# Substitutions in an antibody Fv modelled against a YozE SAM-like protein

The target was a YozE SAM-like domain-containing protein, or possibly one domain of it, from a marine sediment metagenome.

Target sequence: MRTKYTEDFEMFWKNWPGRYNPDGPARKVGKRDAFEIWKTMDDEDRQDAISVLERVSYIGTKYLPDAHRWLKRRMWEDCLKT

Starting Fv, with heavy and light chains each numbered sequentially: VH: QVQLQESGPGLVKPSETLSLTCTVSGGSINSPNRGWGWIRQPPGKGLEWIGSIDDSGSTYYNPSLKSRVTISVDTSKNQFSLKMNSMTAADTAVYYCARQNMPITVGRNVLPLLNFNYWGQGTLVTVSS VL: QSALTQPPSVSGAPGQRVAISCTGSSAVIGADNRVHWYQQLPRTAPKLLIYGKDNRSSGVPDRFSGSQSGTSASLVITGLQPEDEADYFCQSTKDGTGIQVFGTGTKVTVL

Backbone model:
């Protein structure tokens, strides 16, 4: 049975840069696992996570974890600090 | 967790000015991508948006009310306020303050949003002689 | 007169499915705006249920779902519970204006 993703999560996933892959293009894995975390997040947290995605992409992805771990660890908060 | 609380008089005389304040706690009124709005509900009736102020300080008002409404922010007190001139009996309502999510843009993609995700408990304002 | 129209009331028995429509012009329901849904229990403030057409707000049970297509949006409640008896309002933004519009409201009665 196919998971139905919400519009805000699809926007997050579409703009998630993917994990560094020394052998080729960056990879995105664990979409369902990321969505399970997403569903538990407050609305504000979801929006904050989306809002920093351009910054995550710009800084680079060498040490970037997979999306579900990034969400579980609340790593968007580090990008909001200034 | 963000919380909102309305304060102000419960009774206003006809033709007088209503002044309400919303105190924000558990978060900053200056947070980016956040706006602040006022919504009212006459007893037994539906919700009517009065106006909002966005994170750039721009204000937006219900066209039917805009000639007599002012919304402002006091960042030093973490508060925003509503002033409504020339009150009449038709303005008797419960007044709510609420936090509004502003649109989010990533590249060419936009989430329009503009929903109200946290609400105060509401304060009844009665307009009577 | 509200630019967003809802039926005044709907009803269902516990466990049943009810649907609430929200209709308007293309200026209030279309590609550039999203419909949100609020629940208002008696003598309480409205509470966000669904935002951005199909996203459940934190803590909202899976039996609530939203959709938007054309100039219409829908809130569906499956497995209707007695505590779902409330007023429900849709909300959207008029294109390019920053003007917020609430729907006319729907009373859900659990039989």
């Amino acid at each position: 049975m196919r998971t139905k993703y919400t519009e805000d999560f699809e926007m997050f996933w579409k703009n998630w840069p993917g994990r560094y892959n020394p052998d080729g293009p960056a990879r995105k894995v664990g979409k369902r696992d990321a969505f399970e975390i997403w569903k538990t997040m407050d609305d504000e947290d979801r929006q904050d996570a989306i809002s920093v995605l351009e910054r995550v992409s710009y800084i680079g992805t060498k040490y970037l974890p997979d999306a579900h771990r990034w969400l579980k660890r609340r790593m968007w908060e580090d990008c909001l600090k200034t | 967790q963000v919380q909102l609380q309305e304060s102000g008089p419960g009774l206003v005389k006809p033709s007088e000015t209503l002044s309400l304040t919303c105190t924000v706690s558990g978060g900053s009124i200056n947070s980016p991508n956040r706006g602040w709005g006022w919504i009212r509900q006459p007893p037994g009736k539906g919700l009517e948006w009065i106006g909002s102020i966005d994170d750039s300080g721009s204000t937006y008002y219900n066209p039917s009310l805009k000639s007599r409404v002012t919304i402002s922010v006091d960042t030093s007190k973490n508060q925003f306020s509503l002033k409504m001139n020339s009150m009449t009996a038709a303005d008797t309502a419960v007044y709510y303050c609420a936090r509004q999510n502003m649109p989010i843009t990533v590249g060419r993609n936009v989430l329009p949003l503009l929903n109200f995700n946290y609400w105060g408990q509401g304060t009844l304002v009665t307009v009577s002689s | 007169q509200s630019a967003l129209t809802q039926p005044p009331s709907v009803s269902g028995a516990p466990g049943q499915r009810v649907a609430i429509s929200c209709t308007g012009s293309s200026a209030v329901i279309g590609a550039d705006n999203r419909v949100h849904w609020y629940q208002q229990l008696p003598r309480t403030a409205p509470k966000l249920l669904i935002y951005g057409k199909d996203n459940r707000s934190s803590g909202v049970p899976d039996r609530f779902s939203g959709s938007q297509s054309g100039t219409s949006a829908s809130l569906v409640i499956t497995g209707l519970q007695p505590e779902d008896e409330a007023d429900y309002f849709c909300q959207s933004t008029k294109d390019g204006t920053g003007i917020q519009v609430f729907g006319t409201g729907t009373k859900v009665t659990v039989l």

All structures and binding outcomes here were predicted from modelled complexes, not measured.

Round 1. Light S57H replaced a CDR-L2 serine that hydrogen-bonded to target Asp43. Its predicted effect on binding was neutral, and the starting design remained the running best. The histidine kept the bond and added some packing, but light Lys53 lost its salt bridge to target Glu7 and light Ser58 its hydrogen bond to target Asp42. Gains and losses may have cancelled.

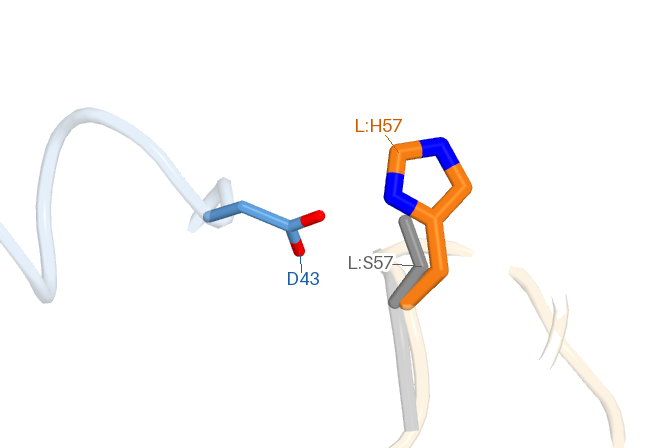
Light S57H beside target Asp43, with the old side chain in gray, the new one in orange and target residues in blue. The close-ups each come from a single predicted structure, whose polar contacts are dashed; the discussion ignores those that don't recur across predictions.

Round 2. Light N55R changed a CDR-L2 asparagine that hydrogen-bonded to target Thr6 and the backbone of target Asp8, and also lay against Asp8. Interaction with the target was predicted to be strongly disfavoured. The complex could not be modelled reliably, so there were no new contacts to interpret. Arginine might seem a natural partner for the nearby acids, but it may have been too long for the space.

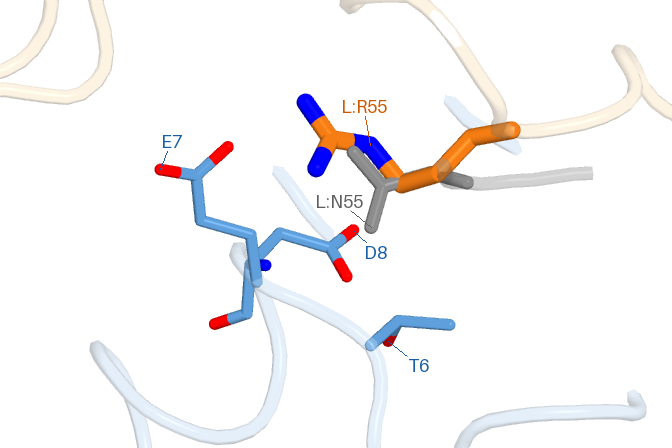
Light N55R with target Thr6, Glu7 and Asp8.

Round 3. Light S57R returned to the serine bonded to target Asp43. The computed verdict was neutral, and the substitution was not kept. The arginine formed a salt bridge with Asp43, which also picked up hydrogen bonds from heavy Asn101 and Asn117. Light Ser58, however, lost its bonds to target Asp42 and Asp43, so the new charge pair seemed to trade one set of polar contacts for another.

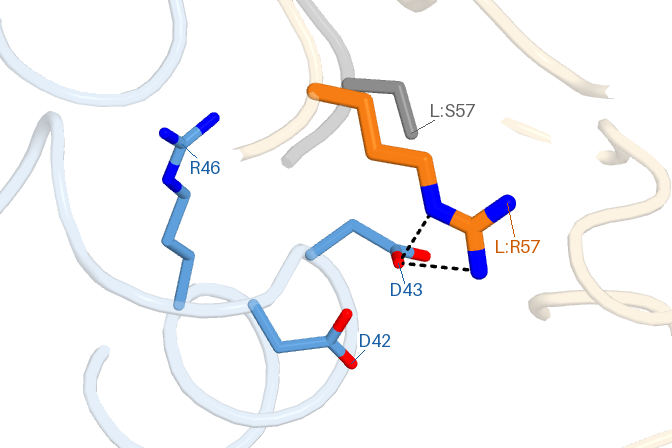
Light S57R with target Asp42, Asp43 and Arg46.

Round 4. Light D54E and S58R came together in CDR-L2. Light Asp54 had touched target Thr6 and bonded to the backbone of target Glu7, close to its like charge, while light Ser58 had hydrogen-bonded to target Asp42 and Asp43. Placed in the running best, the pair shifted predicted binding unfavourably. Light Glu54 made a salt bridge with target Lys4, and light Arg58 one with Asp42, but light Arg34 and Lys53 both lost contacts with Glu7. The longer side chains may have unsettled that patch, though neither could be blamed individually.

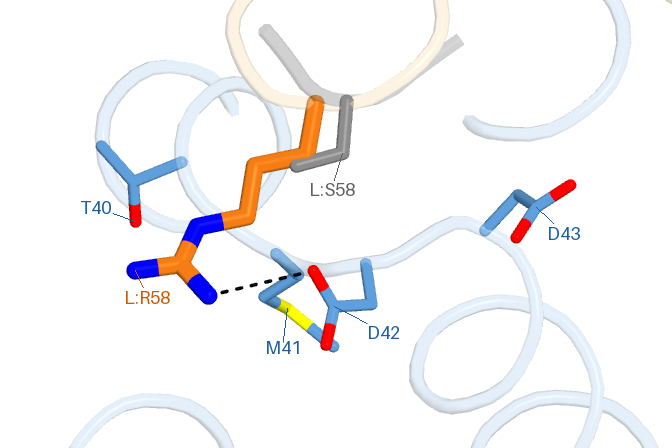
Light S58R with target Thr40, Met41, Asp42 and Asp43.

Round 5. Light N55I put a branched hydrophobic residue in place of the asparagine bonded to target Thr6 and Asp8. The variant was predicted to bind less avidly than the running best. The isoleucine rested against both residues without hydrogen bonding, and light Tyr51 also lost its bond to Asp8. Covering a carboxylate while removing polar partners probably cost more than the packing returned.

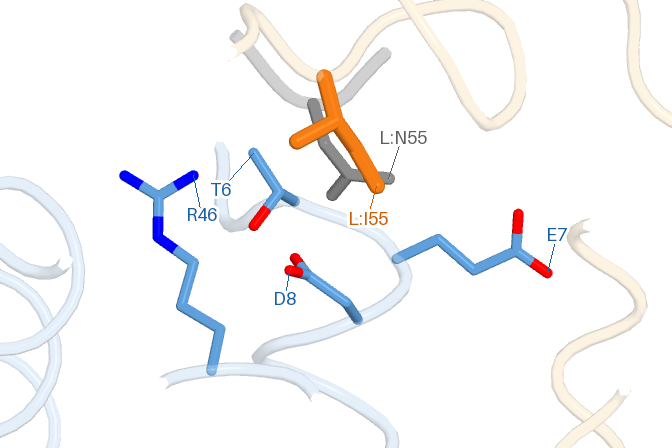
Light N55I with target Thr6, Glu7, Asp8 and Arg46.

Round 6. Light N55S shortened the same asparagine beside target Thr6 and Asp8. With serine introduced, the model showed much tighter binding, and this became the running best. The serine made a hydrogen bond to Asp8, while light Lys53 lost its salt bridge to target Glu7. The sparser contacts did not explain so large a gain. Taken with arginine and isoleucine, though, the result suggested a cramped, polar site best suited to a small hydrogen-bond donor.

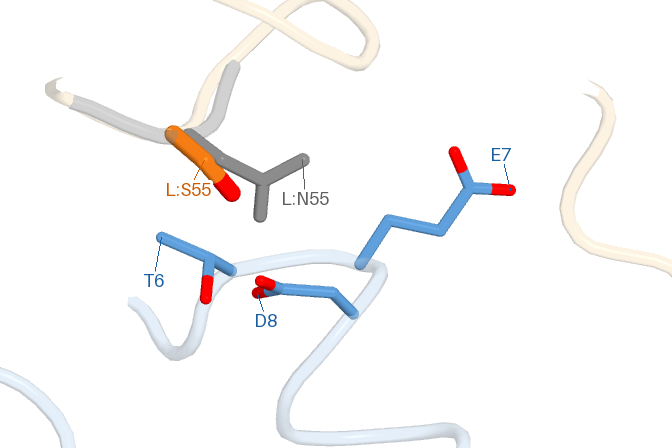
Light N55S with target Thr6, Glu7 and Asp8.

Round 7. Heavy Y118F removed the hydroxyl from a CDR-H3 tyrosine that only grazed target Glu44. The predicted effect was neutral, leaving the N55S design in place. The phenylalanine made the same marginal contact, so the hydroxyl apparently contributed little.

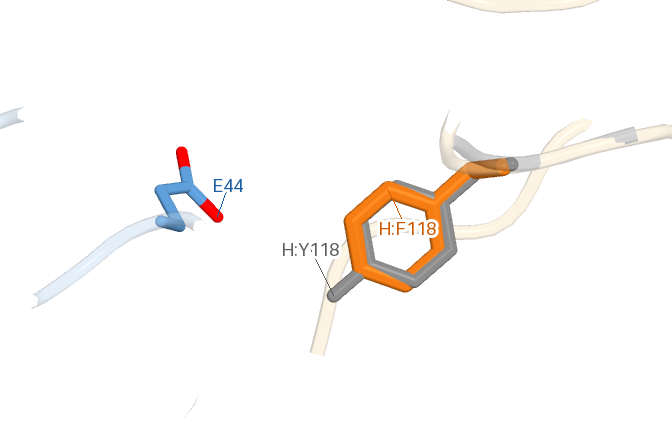
Heavy Y118F beside target Glu44.

Round 8. Light Y51R replaced a framework tyrosine that hydrogen-bonded to target Asp8 and Arg46 and leaned against target Asp43. Interaction with the target was predicted to be disfavoured. The arginine bridged to both aspartates but brought its positive charge close to Arg46, and light Ser57 lost its bond to Asp43. Tyrosine probably suited this mixed-charge spot because its neutral hydroxyl can both donate and accept hydrogen bonds.

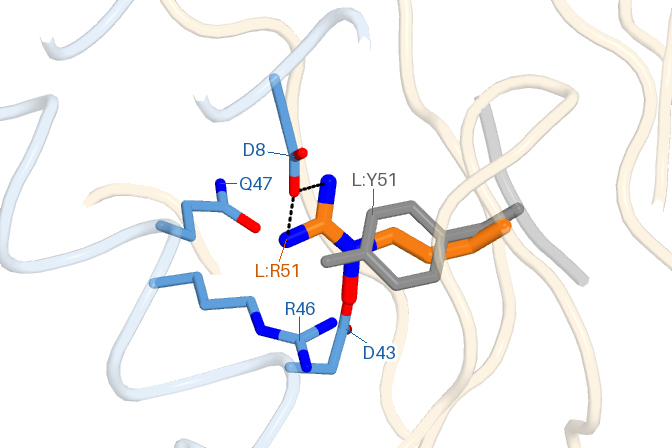
Light Y51R with target Asp8, Asp43, Arg46 and Gln47.

Round 9. Heavy V106T changed a CDR-H3 valine nestled among target Met11, Asn15, Ile50 and Glu54. The computed verdict was a loss. The threonine kept the other contacts but no longer reached Glu54. Since the two side chains have nearly the same shape, the likely cost was a hydroxyl with no hydrogen-bond partner beside the nonpolar Met11 and Ile50.

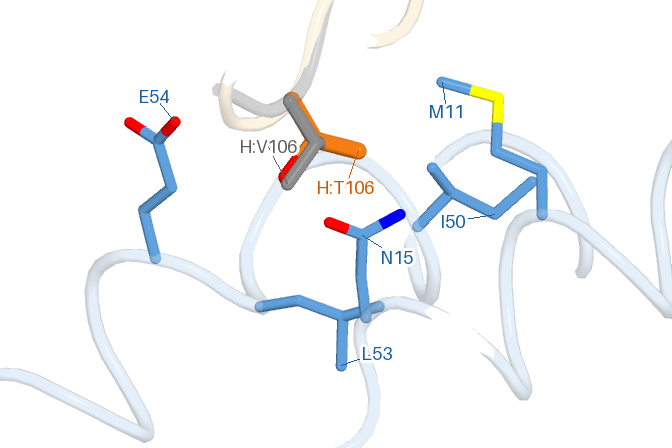
Heavy V106T with target Met11, Asn15, Ile50, Leu53 and Glu54.

Round 10. Heavy R34L replaced a CDR-H1 arginine that lay along target Glu44 and formed salt bridges with it and target Asp48. In the running best, it shifted predicted binding unfavourably. The leucine made no lasting contact with the target, presumably because it had neither the reach nor the charge to engage this acidic stretch of helix.

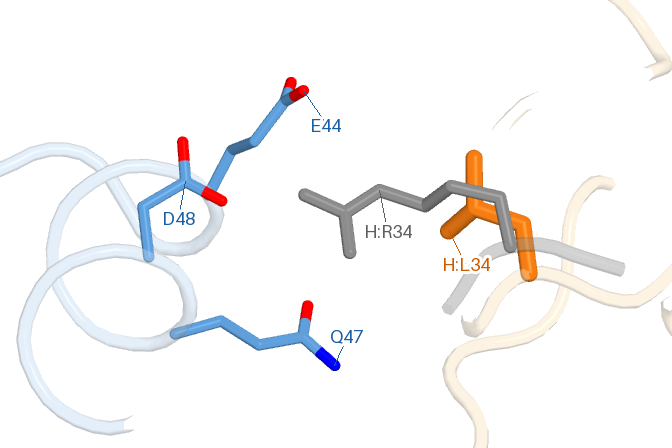
Heavy R34L with target Glu44, Gln47 and Asp48.

Round 11. Light R34F replaced a CDR-L1 arginine that both packed against target Glu7 and formed a salt bridge with it. The variant was predicted to bind about as well as the running best and was not kept. The phenylalanine preserved the packing, and light Lys53 regained its own bridge to Glu7. That second cation may have made this arginine more dispensable than heavy Arg34.

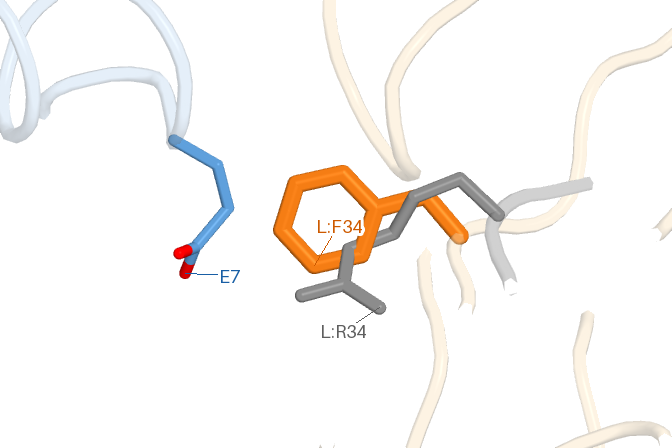
Light R34F beside target Glu7.

Round 12. Heavy I104T and G107S were combined in CDR-H3. Heavy Ile104 had rested on target Gln47 and Ile50, and the backbone of heavy Gly107 had hydrogen-bonded to target Glu54. With both introduced, the model showed much looser binding. The pose shifted, heavy Thr104 had no steady contact, and heavy Ser107 bonded to the backbone of Glu54. Heavy Val106 came away from target Met11 and Asn15, and heavy Arg34 lost its bridge to target Glu44. Losing either the hydrophobic side chain or glycine's backbone freedom could have unseated the loop.

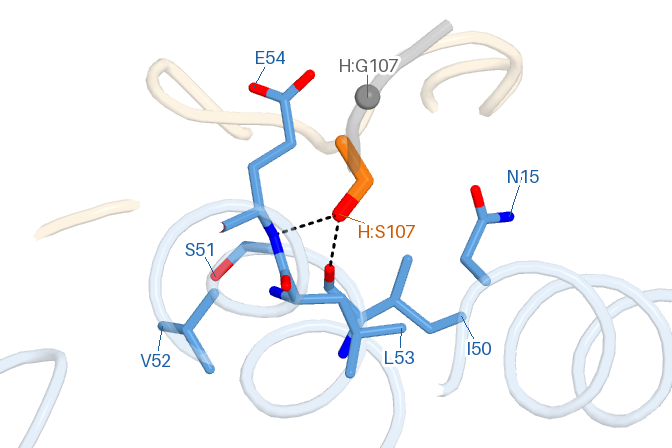
Heavy G107S with target Asn15, Ile50, Ser51, Val52, Leu53 and Glu54, the old binder superposed on the new pose.

Round 13. Heavy R99N and light K53N removed two positive charges. Heavy Arg99, in CDR-H3, had formed a salt bridge with target Glu44, and light Lys53, in CDR-L2, had touched target Glu7. The predicted effect was strongly unfavourable. Neither asparagine held a contact, and heavy Arg34 lost its bridge to target Asp48. Short, neutral residues probably matched this acidic face poorly, although their separate shares of the loss were unknown.

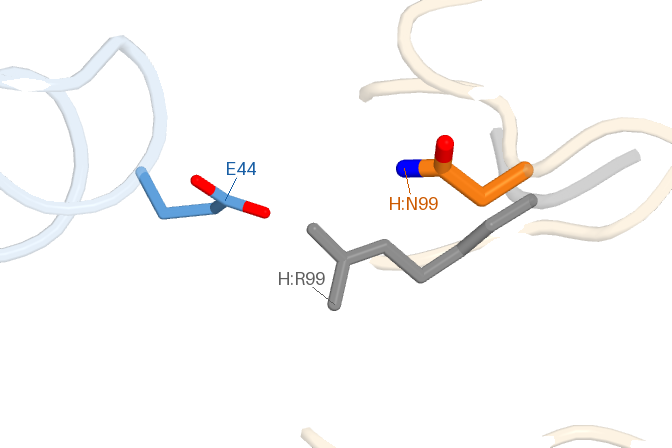
Heavy R99N beside target Glu44.

Round 14. Heavy T105S trimmed a methyl group from a CDR-H3 threonine that just brushed target Met11. Interaction with the target was predicted to be unaffected, and the running best stood. The serine was equally peripheral, so the methyl seemed to matter little.

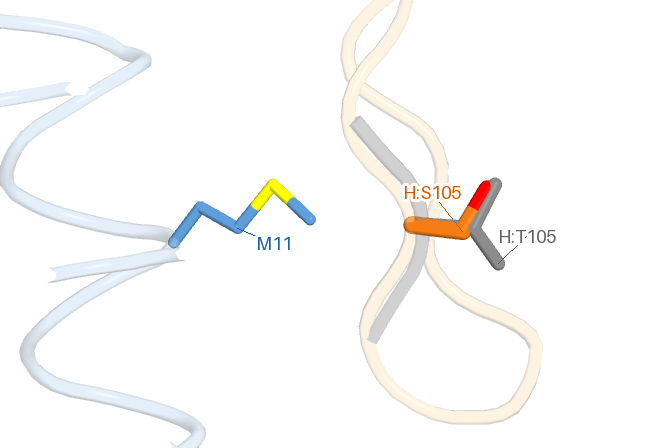
Heavy T105S beside target Met11.

Round 15. Light R56W and S57K changed neighbours in CDR-L2. Light Arg56 had bonded to target Arg46 through its backbone, and light Ser57 to target Asp43. The computed verdict was a gain, and both joined N55S in the running best. The tryptophan kept the backbone bond and spread its ring against target Arg2, Thr6 and Lys39. The lysine bridged to target Asp42 and Asp43, while light Ser58 lost its hydrogen bonds to them. Swapping a cation for an aromatic beside basic target residues plausibly helped, as may the new salt bridges, but neither substitution was tested alone.

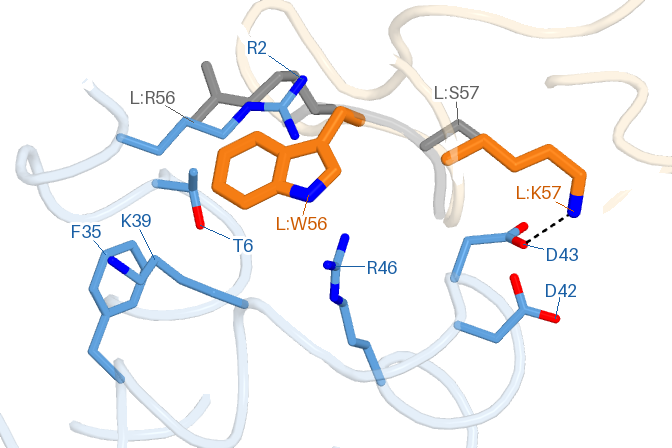
Light R56W and S57K with target Arg2, Thr6, Phe35, Lys39, Asp42, Asp43 and Arg46.

Round 16. Heavy N101Q lengthened a CDR-H3 asparagine that hydrogen-bonded to target Asp43 and Gln47 and packed against the latter. Placed in the running best, it shifted predicted binding favourably and was kept. The glutamine retained the packing but neither hydrogen bond, so its own contacts did not account for the gain. The benefit may have been indirect, since heavy Arg34 gained packing against target Glu44 and a bond to its backbone, and heavy Leu111 reached target Glu7.

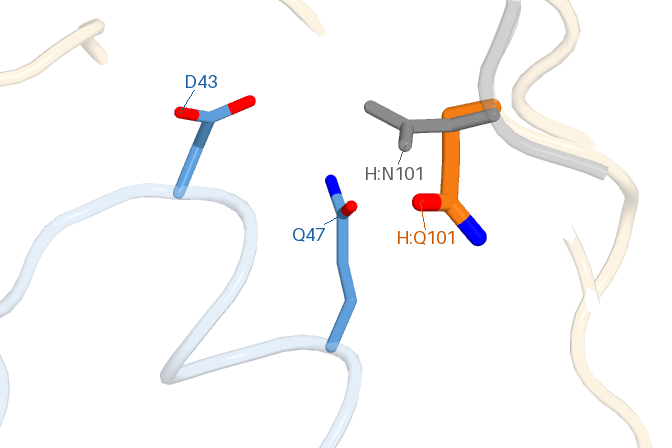
Heavy N101Q with target Asp43 and Gln47.

The overall best design carried light N55S, R56W and S57K with heavy N101Q. It was predicted to bind far better than the starting Fv, with a confidently modelled interface.

Final sequences: VH: QVQLQESGPGLVKPSETLSLTCTVSGGSINSPNRGWGWIRQPPGKGLEWIGSIDDSGSTYYNPSLKSRVTISVDTSKNQFSLKMNSMTAADTAVYYCARQQMPITVGRNVLPLLNFNYWGQGTLVTVSS VL: QSALTQPPSVSGAPGQRVAISCTGSSAVIGADNRVHWYQQLPRTAPKLLIYGKDSWKSGVPDRFSGSQSGTSASLVITGLQPEDEADYFCQSTKDGTGIQVFGTGTKVTVL

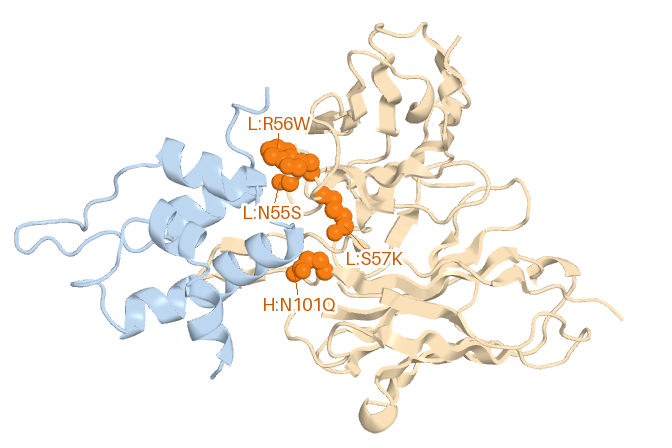
The whole final complex, with the target in pale blue, the binder in pale orange and the side chains that differ from the start as orange spheres.

For this target, the predictions favoured a binder that met its acidic residues with long cations and its nonpolar patch with CDR-H3. Heavy Arg34 and Arg99 served the target's Glu44/Asp48 patch, while heavy Val106, flanked by Ile104 and Gly107, covered target Met11 and Ile50. On the light chain, the preferences were a neutral tyrosine at 51 between target Asp8 and Arg46, a small serine at 55, and tryptophan at 56 together with lysine at 57. Glutamine was preferred to asparagine at heavy 101, whereas heavy 105, heavy 118 and light 34 tolerated the substitutions tried. The predictions argued against bulky or hydrophobic residues at light 55, polar replacements around heavy 104 to 107 at the positions gripping the target, and removal of the heavy-chain arginines. They also gave no support to adding salt bridges for their own sake, since a new charge pair could come with nearby repulsion or the loss of neighbouring contacts.